# Substitutions in a nanobody designed against acylphosphatase

The target is an acylphosphatase from Oscillospiraceae.

Target sequence: MPAASFLKDVYKIMRYRVKVTGMVQGVGFRYYVSQSAANLGLTGWVKNQWDASVSLEVQGSACKLEQFLKEVQYGNAFAQVDALDCKKIAEQPGESRFEIIR

Starting nanobody, numbered sequentially along the chain: QVQLVESGGGLVQTGGSLRLSCAASGRTSSIEAMGWFRQAPGKEREFVSSILLDIGSTFYANSVKGRFTISRDNAKNTVYLQMNSLKAEDTAVYYCAASKEAKSLTPREEVFDYWGQGTQVTVSS

A model of the two together, with the target as the first chain:
Amino acid sequence: MPAASFLKDVYKIMRYRVKVTGMVQGVGFRYYVSQSAANLGLTGWVKNQWDASVSLEVQGSACKLEQFLKEVQYGNAFAQVDALDCKKIAEQPGESRFEIIR
Amino acid sequence: QVQLVESGGGLVQTGGSLRLSCAASGRTSSIEAMGWFRQAPGKEREFVSSILLDIGSTFYANSVKGRFTISRDNAKNTVYLQMNSLKAEDTAVYYCAASKEAKSLTPREEVFDYWGQGTQVTVSS
Repeated sequence: MPAASFLKDVYKIMRYRVKVTGMVQGVGFRYYVSQSAANLGLTGWVKNQWDASVSLEVQGSACKLEQFLKEVQYGNAFAQVDALDCKKIAEQPGESRFEIIR
Repeated sequence: QVQLVESGGGLVQTGGSLRLSCAASGRTSSIEAMGWFRQAPGKEREFVSSILLDIGSTFYANSVKGRFTISRDNAKNTVYLQMNSLKAEDTAVYYCAASKEAKSLTPREEVFDYWGQGTQVTVSS
């Protein structure tokens, strides 16, 4: 019974486009992001950009997205995350995986 | 048009606590992020904290981590800043800000679209 509001929040699916700036290329960061997303049941993709940033789209429940963004900000032992720019975007139905895009 | 009204400022002794509120009114459905900035006398306005309204993700300046907590009540279109363990260097005018796009850890004022008038916080020894 008290989980009804929990289930409502957890059940709502949202999608974000995120740009991560800092020392985030060449340090295993895309793999770290993909493992974090997979462990949280999130779908989307992550890609290195020409300007040395990392771009990603991530989709799932609000609760899991919150935890994911915390993990991205923390980074792995070799990355230095200076900023995350997030924009809410339309969800993509039928997406089942989180992929690293070359 | 969005209007932001801060409240909860005041005078408090070092080590004390205050809770700031920022109520948003007007066309609030377009707001995706809200946050707090502060400006001490003779200094530039600096980022304090922000929150993504839809998912609740929070961001903090290093100088306030562990002492300040931002939270939201989307039904009331209001965000709060719980300020604990206050120090003299926290003395400033605190401004609420809102953005039509979700924003990040970057302390860049120019990305926020709406601003409140500010509320004074004074921490005395």

All structures, and all gains or losses in binding, are computed rather than measured.

## Trial 1: S57F

The S57F substitution is classed as enhancing predicted affinity. In the binder's CDR2 loop, Ser57 only grazes the target's Glu66 and Leu69. Phe57 rests against Leu69, Lys70 and Gln73 on a target helix and reaches Leu84 on a strand, probably burying nonpolar surface that serine cannot cover. The pose shifts, and binder Lys103 gains a backbone hydrogen bond with target Cys86. S57F is carried forward.

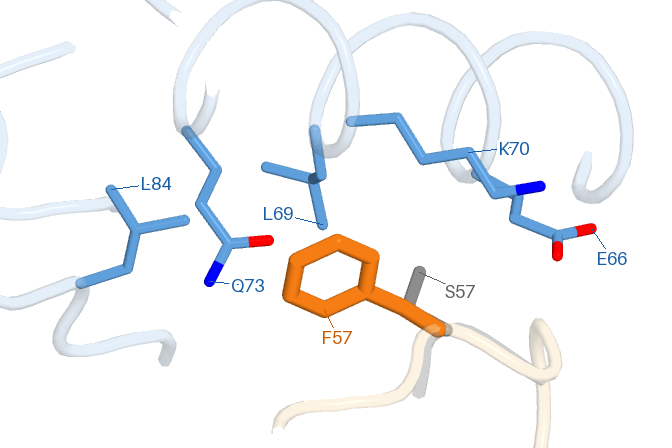
S57F is shown with the old side chain in gray, the new one in orange, and target Glu66, Leu69, Lys70, Gln73 and Leu84 in blue. These views use one predicted model apiece and draw its polar contacts as dashes; the text goes by what most predictions agree on, which may be fewer bonds.

## Trial 2: E101S

The thing to know about E101S here is that it leaves predicted binding about the same. Whether glutamate or serine, this CDR3 residue makes only glancing contact with target Lys87, so there seems little to gain or lose in this pose. The substitution is not kept.

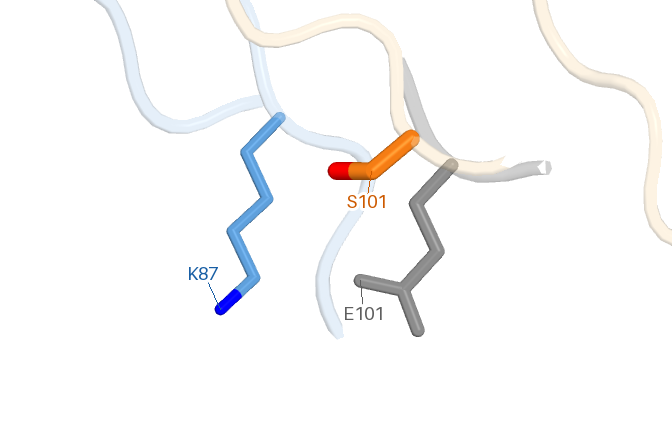
E101S is shown beside target Lys87.

## Trial 3: D54G, E101S and A102M

For D54G, E101S and A102M together, the prediction is weaker binding than in the best design so far. Binder Asp54 gives up a salt bridge with target Lys88, while Ser101 remains marginal. Met102 lies against target Lys87 but lacks the backbone hydrogen bond that Ala102 makes with it, and the bond from binder Lys103 to target Cys86 also disappears.

Binder Thr28 and Asn77 gain hydrogen bonds to the backbone of target Ala4, apparently too little to offset the losses along the strand. No single substitution can be blamed, and the set is dropped.

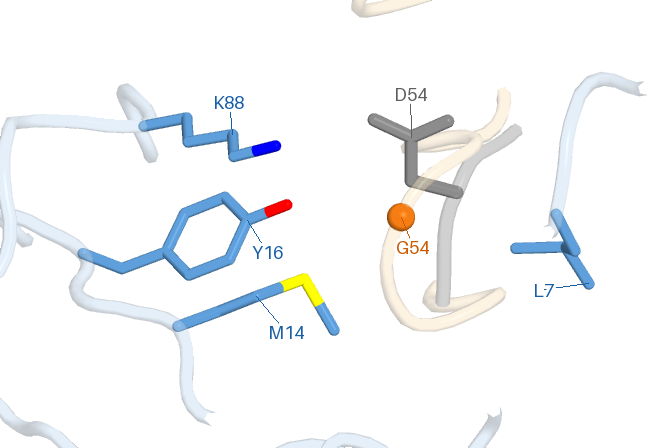
D54G is shown with target Leu7, Met14, Tyr16 and Lys88.

## Trial 4: D54G, K103T and R108K

As a result of D54G, K103T and R108K, predicted affinity increases. Salt bridges are lost from binder Asp54 to target Lys88 and from binder Arg108 to target Asp85, while Thr103 preserves the backbone bond with target Cys86.

Packing also rearranges. Binder Phe57 trades target Leu84 for Glu66, binder Phe59 trades target Gln73 for Leu84, and binder Leu105 meets target Ala83. Exposed salt bridges often contribute little because water competes for the charges, which may make these ones expendable. All three substitutions are kept, with the credit unresolved.

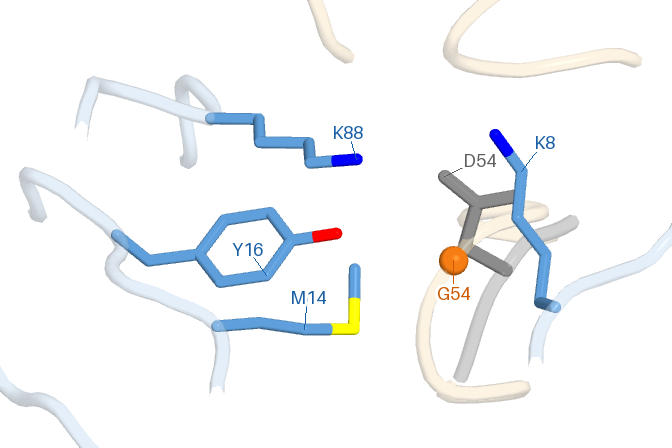
D54G is shown with target Lys8, Met14, Tyr16 and Lys88.

## Trial 5: F57T

Modelling F57T suggests far poorer binding. The binder's Phe57 spans target Glu66, Leu69, Lys70 and Gln73, whereas threonine reaches only Leu69. Like the original serine, it seems too short to cover this face of the helix. Phe57 stays.

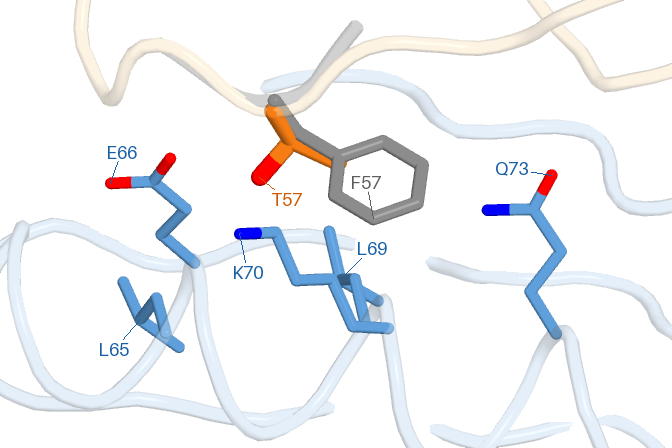
F57T is shown with target Leu65, Glu66, Leu69, Lys70 and Gln73.

## Trial 6: I55Y

With I55Y in place, binding is expected to fall far below that of the best design so far. Ile55 of CDR2 sits in a largely nonpolar patch formed by target Met14, Tyr16, Ala62 and Leu65. The tyrosine variant cannot be placed reliably on the target, so its contacts are unknown. Its long, hydroxyl-tipped ring may simply not fit, and Ile55 is retained.

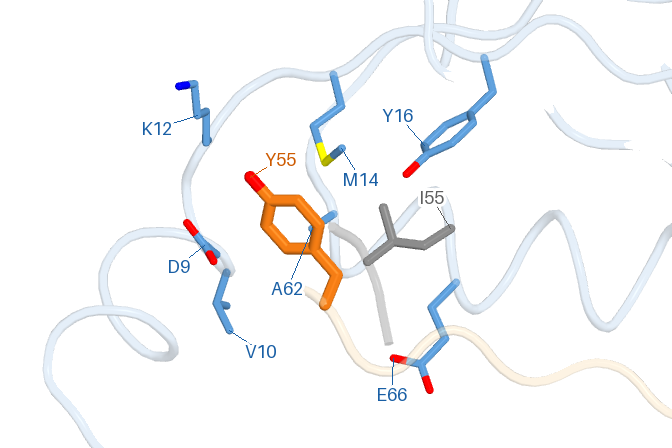
I55Y is shown with target residues including Met14, Tyr16, Ala62 and Glu66.

## Trial 7: E101S

On the present background, E101S is classed as enhancing predicted affinity. Binder Glu101 now forms a salt bridge with target Lys87. Serine replaces this with close packing against Lys87 and a backbone hydrogen bond with target Lys88. Binder Phe57 also takes over contact with target Leu84 from binder Phe59.

A smaller side chain may let the backbones approach each other. The same substitution is neutral in trial 2, so its value appears to depend on the changes adopted since. Ser101 is carried forward.

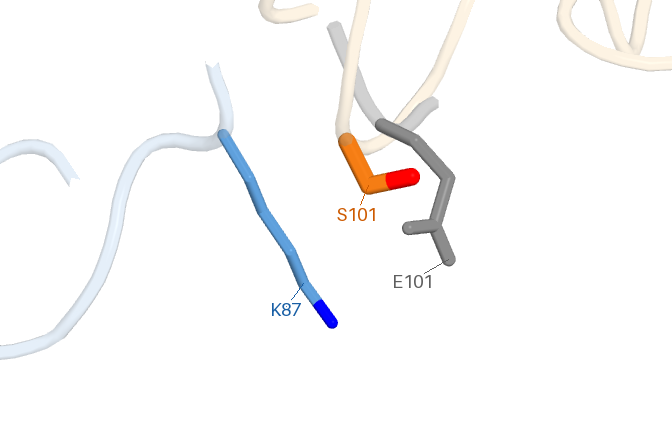
E101S is shown next to target Lys87.

## Trial 8: I55L, G56L and S101G

Taken together, I55L, G56L and S101G greatly weaken the predicted interaction. Leu55 meets the same target residues as isoleucine, and Leu56, like glycine, hardly reaches target Glu66. Gly101 loses both the packing against target Lys87 and the backbone bond with Lys88. Binder Glu32 also loses packing against target Lys88, and binder Phe57 against target Gln73 and Leu84.

Glycine's flexibility may loosen CDR3, though the leucines could also distort CDR2. None is kept.

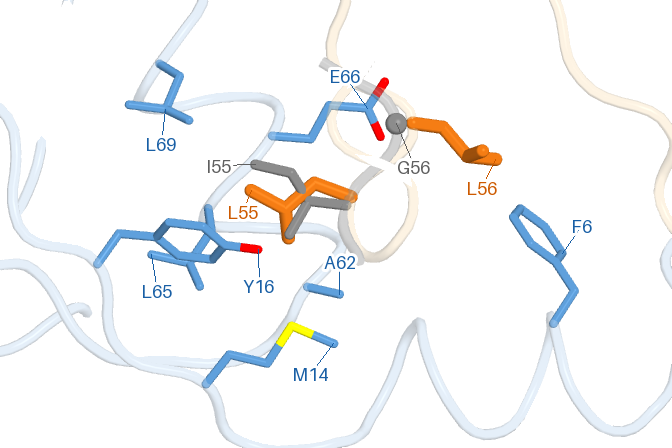
I55L and G56L are shown with target residues including Met14, Tyr16, Ala62, Leu65 and Glu66.

## Trial 9: L105Q

For L105Q, the prediction is improved binding relative to the best design so far. Both versions of this CDR3 residue lie against target Ala83 and form a backbone hydrogen bond with target Leu84, so the contacts do not explain the gain. A polar amide might be more comfortable if the position is partly exposed to water. Gln105 is carried forward.

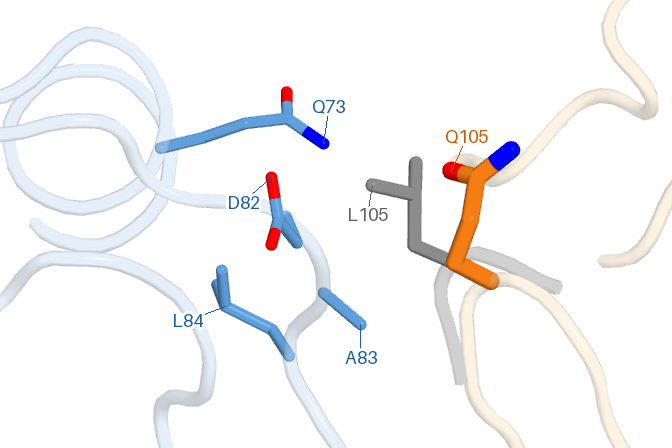
L105Q is shown with target Gln73, Asp82, Ala83 and Leu84.

## Trial 10: A102M and T106N

With A102M and T106N, computed affinity rises. In CDR3, Met102 touches target Lys87 as alanine does, and neither residue at 106 has a lasting target contact. The differences lie elsewhere: binder Met34 and Leu53 close on target Phe6, binder Ile55 reaches target Glu66, and binder Ser104 loses its hydrogen bond to target Asp85.

Added nonpolar contact around Phe6 may account for the gain, but neither substitution can be credited alone. Both are kept.

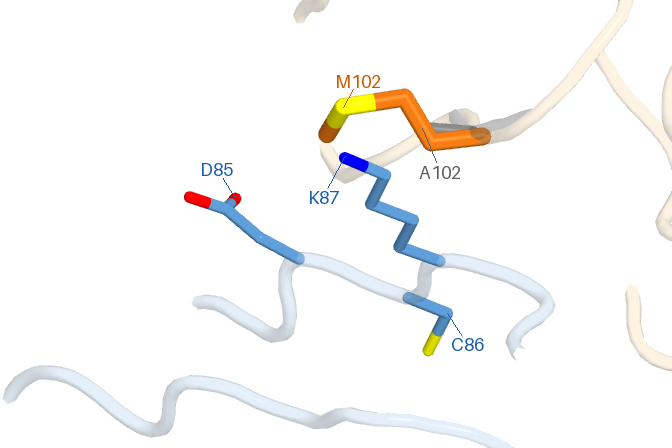
A102M is shown with target Asp85, Cys86 and Lys87, with the old binder laid onto the new pose.

## Trial 11: F57L

Modelling F57L points to much poorer binding. Leucine holds on to target Leu69 and Lys70 but falls short of Gln73 and Leu84. Binder Phe59 also loses contact with target Leu84, and a new contact between binder Met102 and target Asp85 does not compensate. Nonpolar character alone seems insufficient here, and the breadth of the ring probably matters. Phe57 is retained.

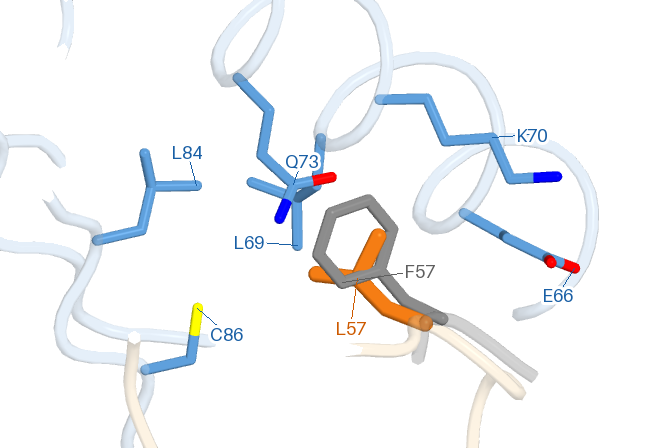
F57L is shown with target Glu66, Leu69, Lys70, Gln73, Leu84 and Cys86.

## Trial 12: E32R

Once E32R is introduced, binding is expected to drop sharply relative to the best design so far. Glu32 of CDR1 lies along target Lys88 and forms a salt bridge with it. Arginine keeps the packing but loses the bridge, and binder Ile55 slips from target Glu66. Placing a positive charge beside the lysine is the likely cost. Glu32 stays.

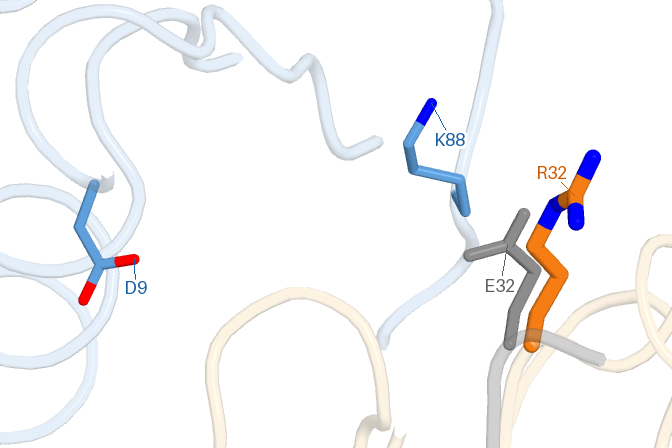
E32R is shown with target Asp9 and Lys88.

## Trial 13: G54R and G56M

The pair G54R and G56M is classed as reducing predicted affinity. Binder Gly54 only skims target Met14, Tyr16 and Ala62. Arginine settles against Met14 but brings its positive charge close to target Lys12, while Met56, like glycine, scarcely meets target Glu66.

Binder Met34 and Leu53 leave target Phe6, and binder Ile55 leaves target Glu66. Charge repulsion or the loss of flexible glycines in CDR2 could be responsible. The pair is discarded.

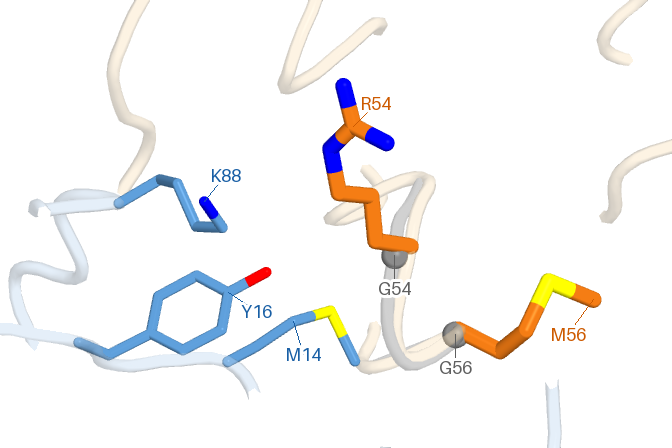
G54R and G56M are shown with target Met14, Tyr16 and Lys88.

## Trial 14: S104I

The main point about S104I is that it greatly weakens the modelled interaction. Both side chains at this CDR3 position rest against target Asp85, and the contact lost is elsewhere, between binder Ile55 and target Glu66. That hardly explains so large an effect. A bulky, branched hydrocarbon may shield the aspartate from water or strain the loop. Ser104 is retained.

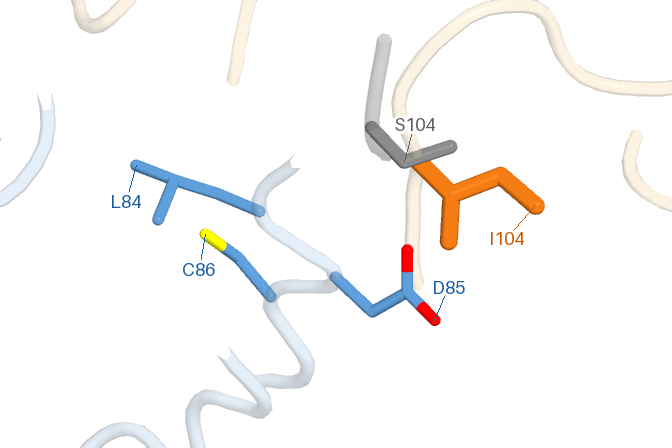
S104I is shown with target Leu84, Asp85 and Cys86.

## Trial 15: G26R, I31L and S104G

For G26R, I31L and S104G, predicted binding is about level with the best design so far. In CDR1, position 26 stays clear of the target, and position 31 loses a faint contact with target Phe6. Gly104 only brushes target Leu84 and Asp85, giving up serine's closer fit against the aspartate.

Binder Met34 and Leu53 part from target Phe6, and binder Ile55 from target Glu66. The neutral result cautions against using these contacts alone to explain earlier outcomes. The set is not adopted.

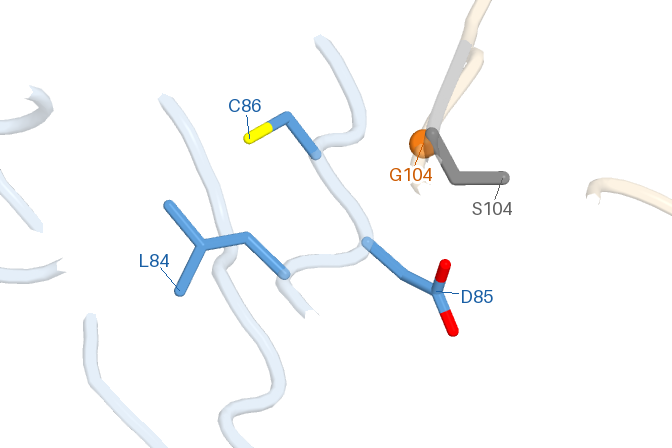
S104G is shown with target Leu84, Asp85 and Cys86.

## Trial 16: T28E, S29K and I55V

After T28E, S29K and I55V, predicted affinity roughly holds. Binder Thr28 lies against target Phe6 and binder Ser29 grazes target Ala4, whereas their replacements make no stable contact. Framework Asn74 of the binder also leaves Phe6. Val55 keeps isoleucine's contacts with target Met14, Tyr16, Ala62, Leu65 and Glu66, suggesting that a slightly smaller branched side chain can serve. These substitutions are not kept.

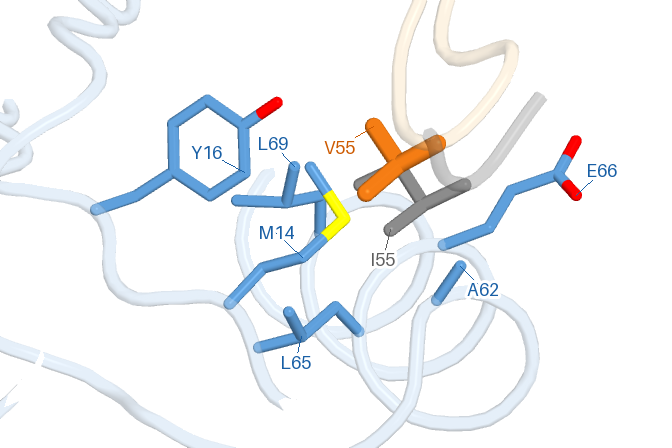
I55V is shown with target Met14, Tyr16, Ala62, Leu65, Glu66 and Leu69.

## The final design

The best design overall comes from trial 10 and carries D54G, S57F, E101S, A102M, K103T, L105Q, T106N and R108K. It is predicted to bind far better than the starting nanobody, and its interface is modelled with confidence.

Final sequence: QVQLVESGGGLVQTGGSLRLSCAASGRTSSIEAMGWFRQAPGKEREFVSSILLGIGFTFYANSVKGRFTISRDNAKNTVYLQMNSLKAEDTAVYYCAASKSMTSQNPKEEVFDYWGQGTQVTVSS

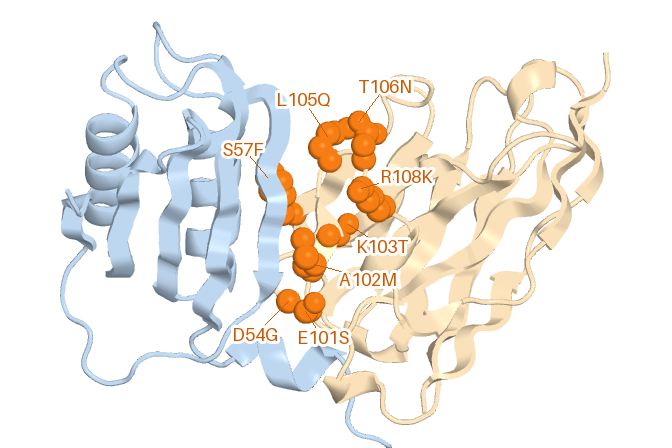
The final complex is shown with the target in pale blue, the binder in pale orange, and side chains that differ from the start as orange spheres.

## What this target wants from a binder

The predictions favor closely fitted nonpolar side chains in CDR2. Binder position 57 does best with an aromatic ring spanning target Leu69, Lys70, Gln73 and Leu84. Position 55 suits isoleucine, or apparently valine, against target Met14, Tyr16, Ala62 and Leu65. Binder Leu52 and Phe59 extend this surface to target Cys86.

In CDR3, the predictions favor backbone pairing with a target strand: binder Ser101, Thr103 and Gln105 bond to target Lys88, Cys86 and Leu84, respectively. Serine at 101 and glutamine at 105 are preferred in this setting, methionine fits at 102, and 104 is best kept small. In CDR1, an acidic residue at 32 complements target Lys88, while the contacts around target Phe6 appear more negotiable.

The predictions disfavor serine, threonine or leucine at binder position 57, tyrosine at 55, isoleucine at 104 and arginine at 32. Arginine at 54, large residues at 56 and glycine at 101 also warrant caution, although that evidence comes only from combined substitutions.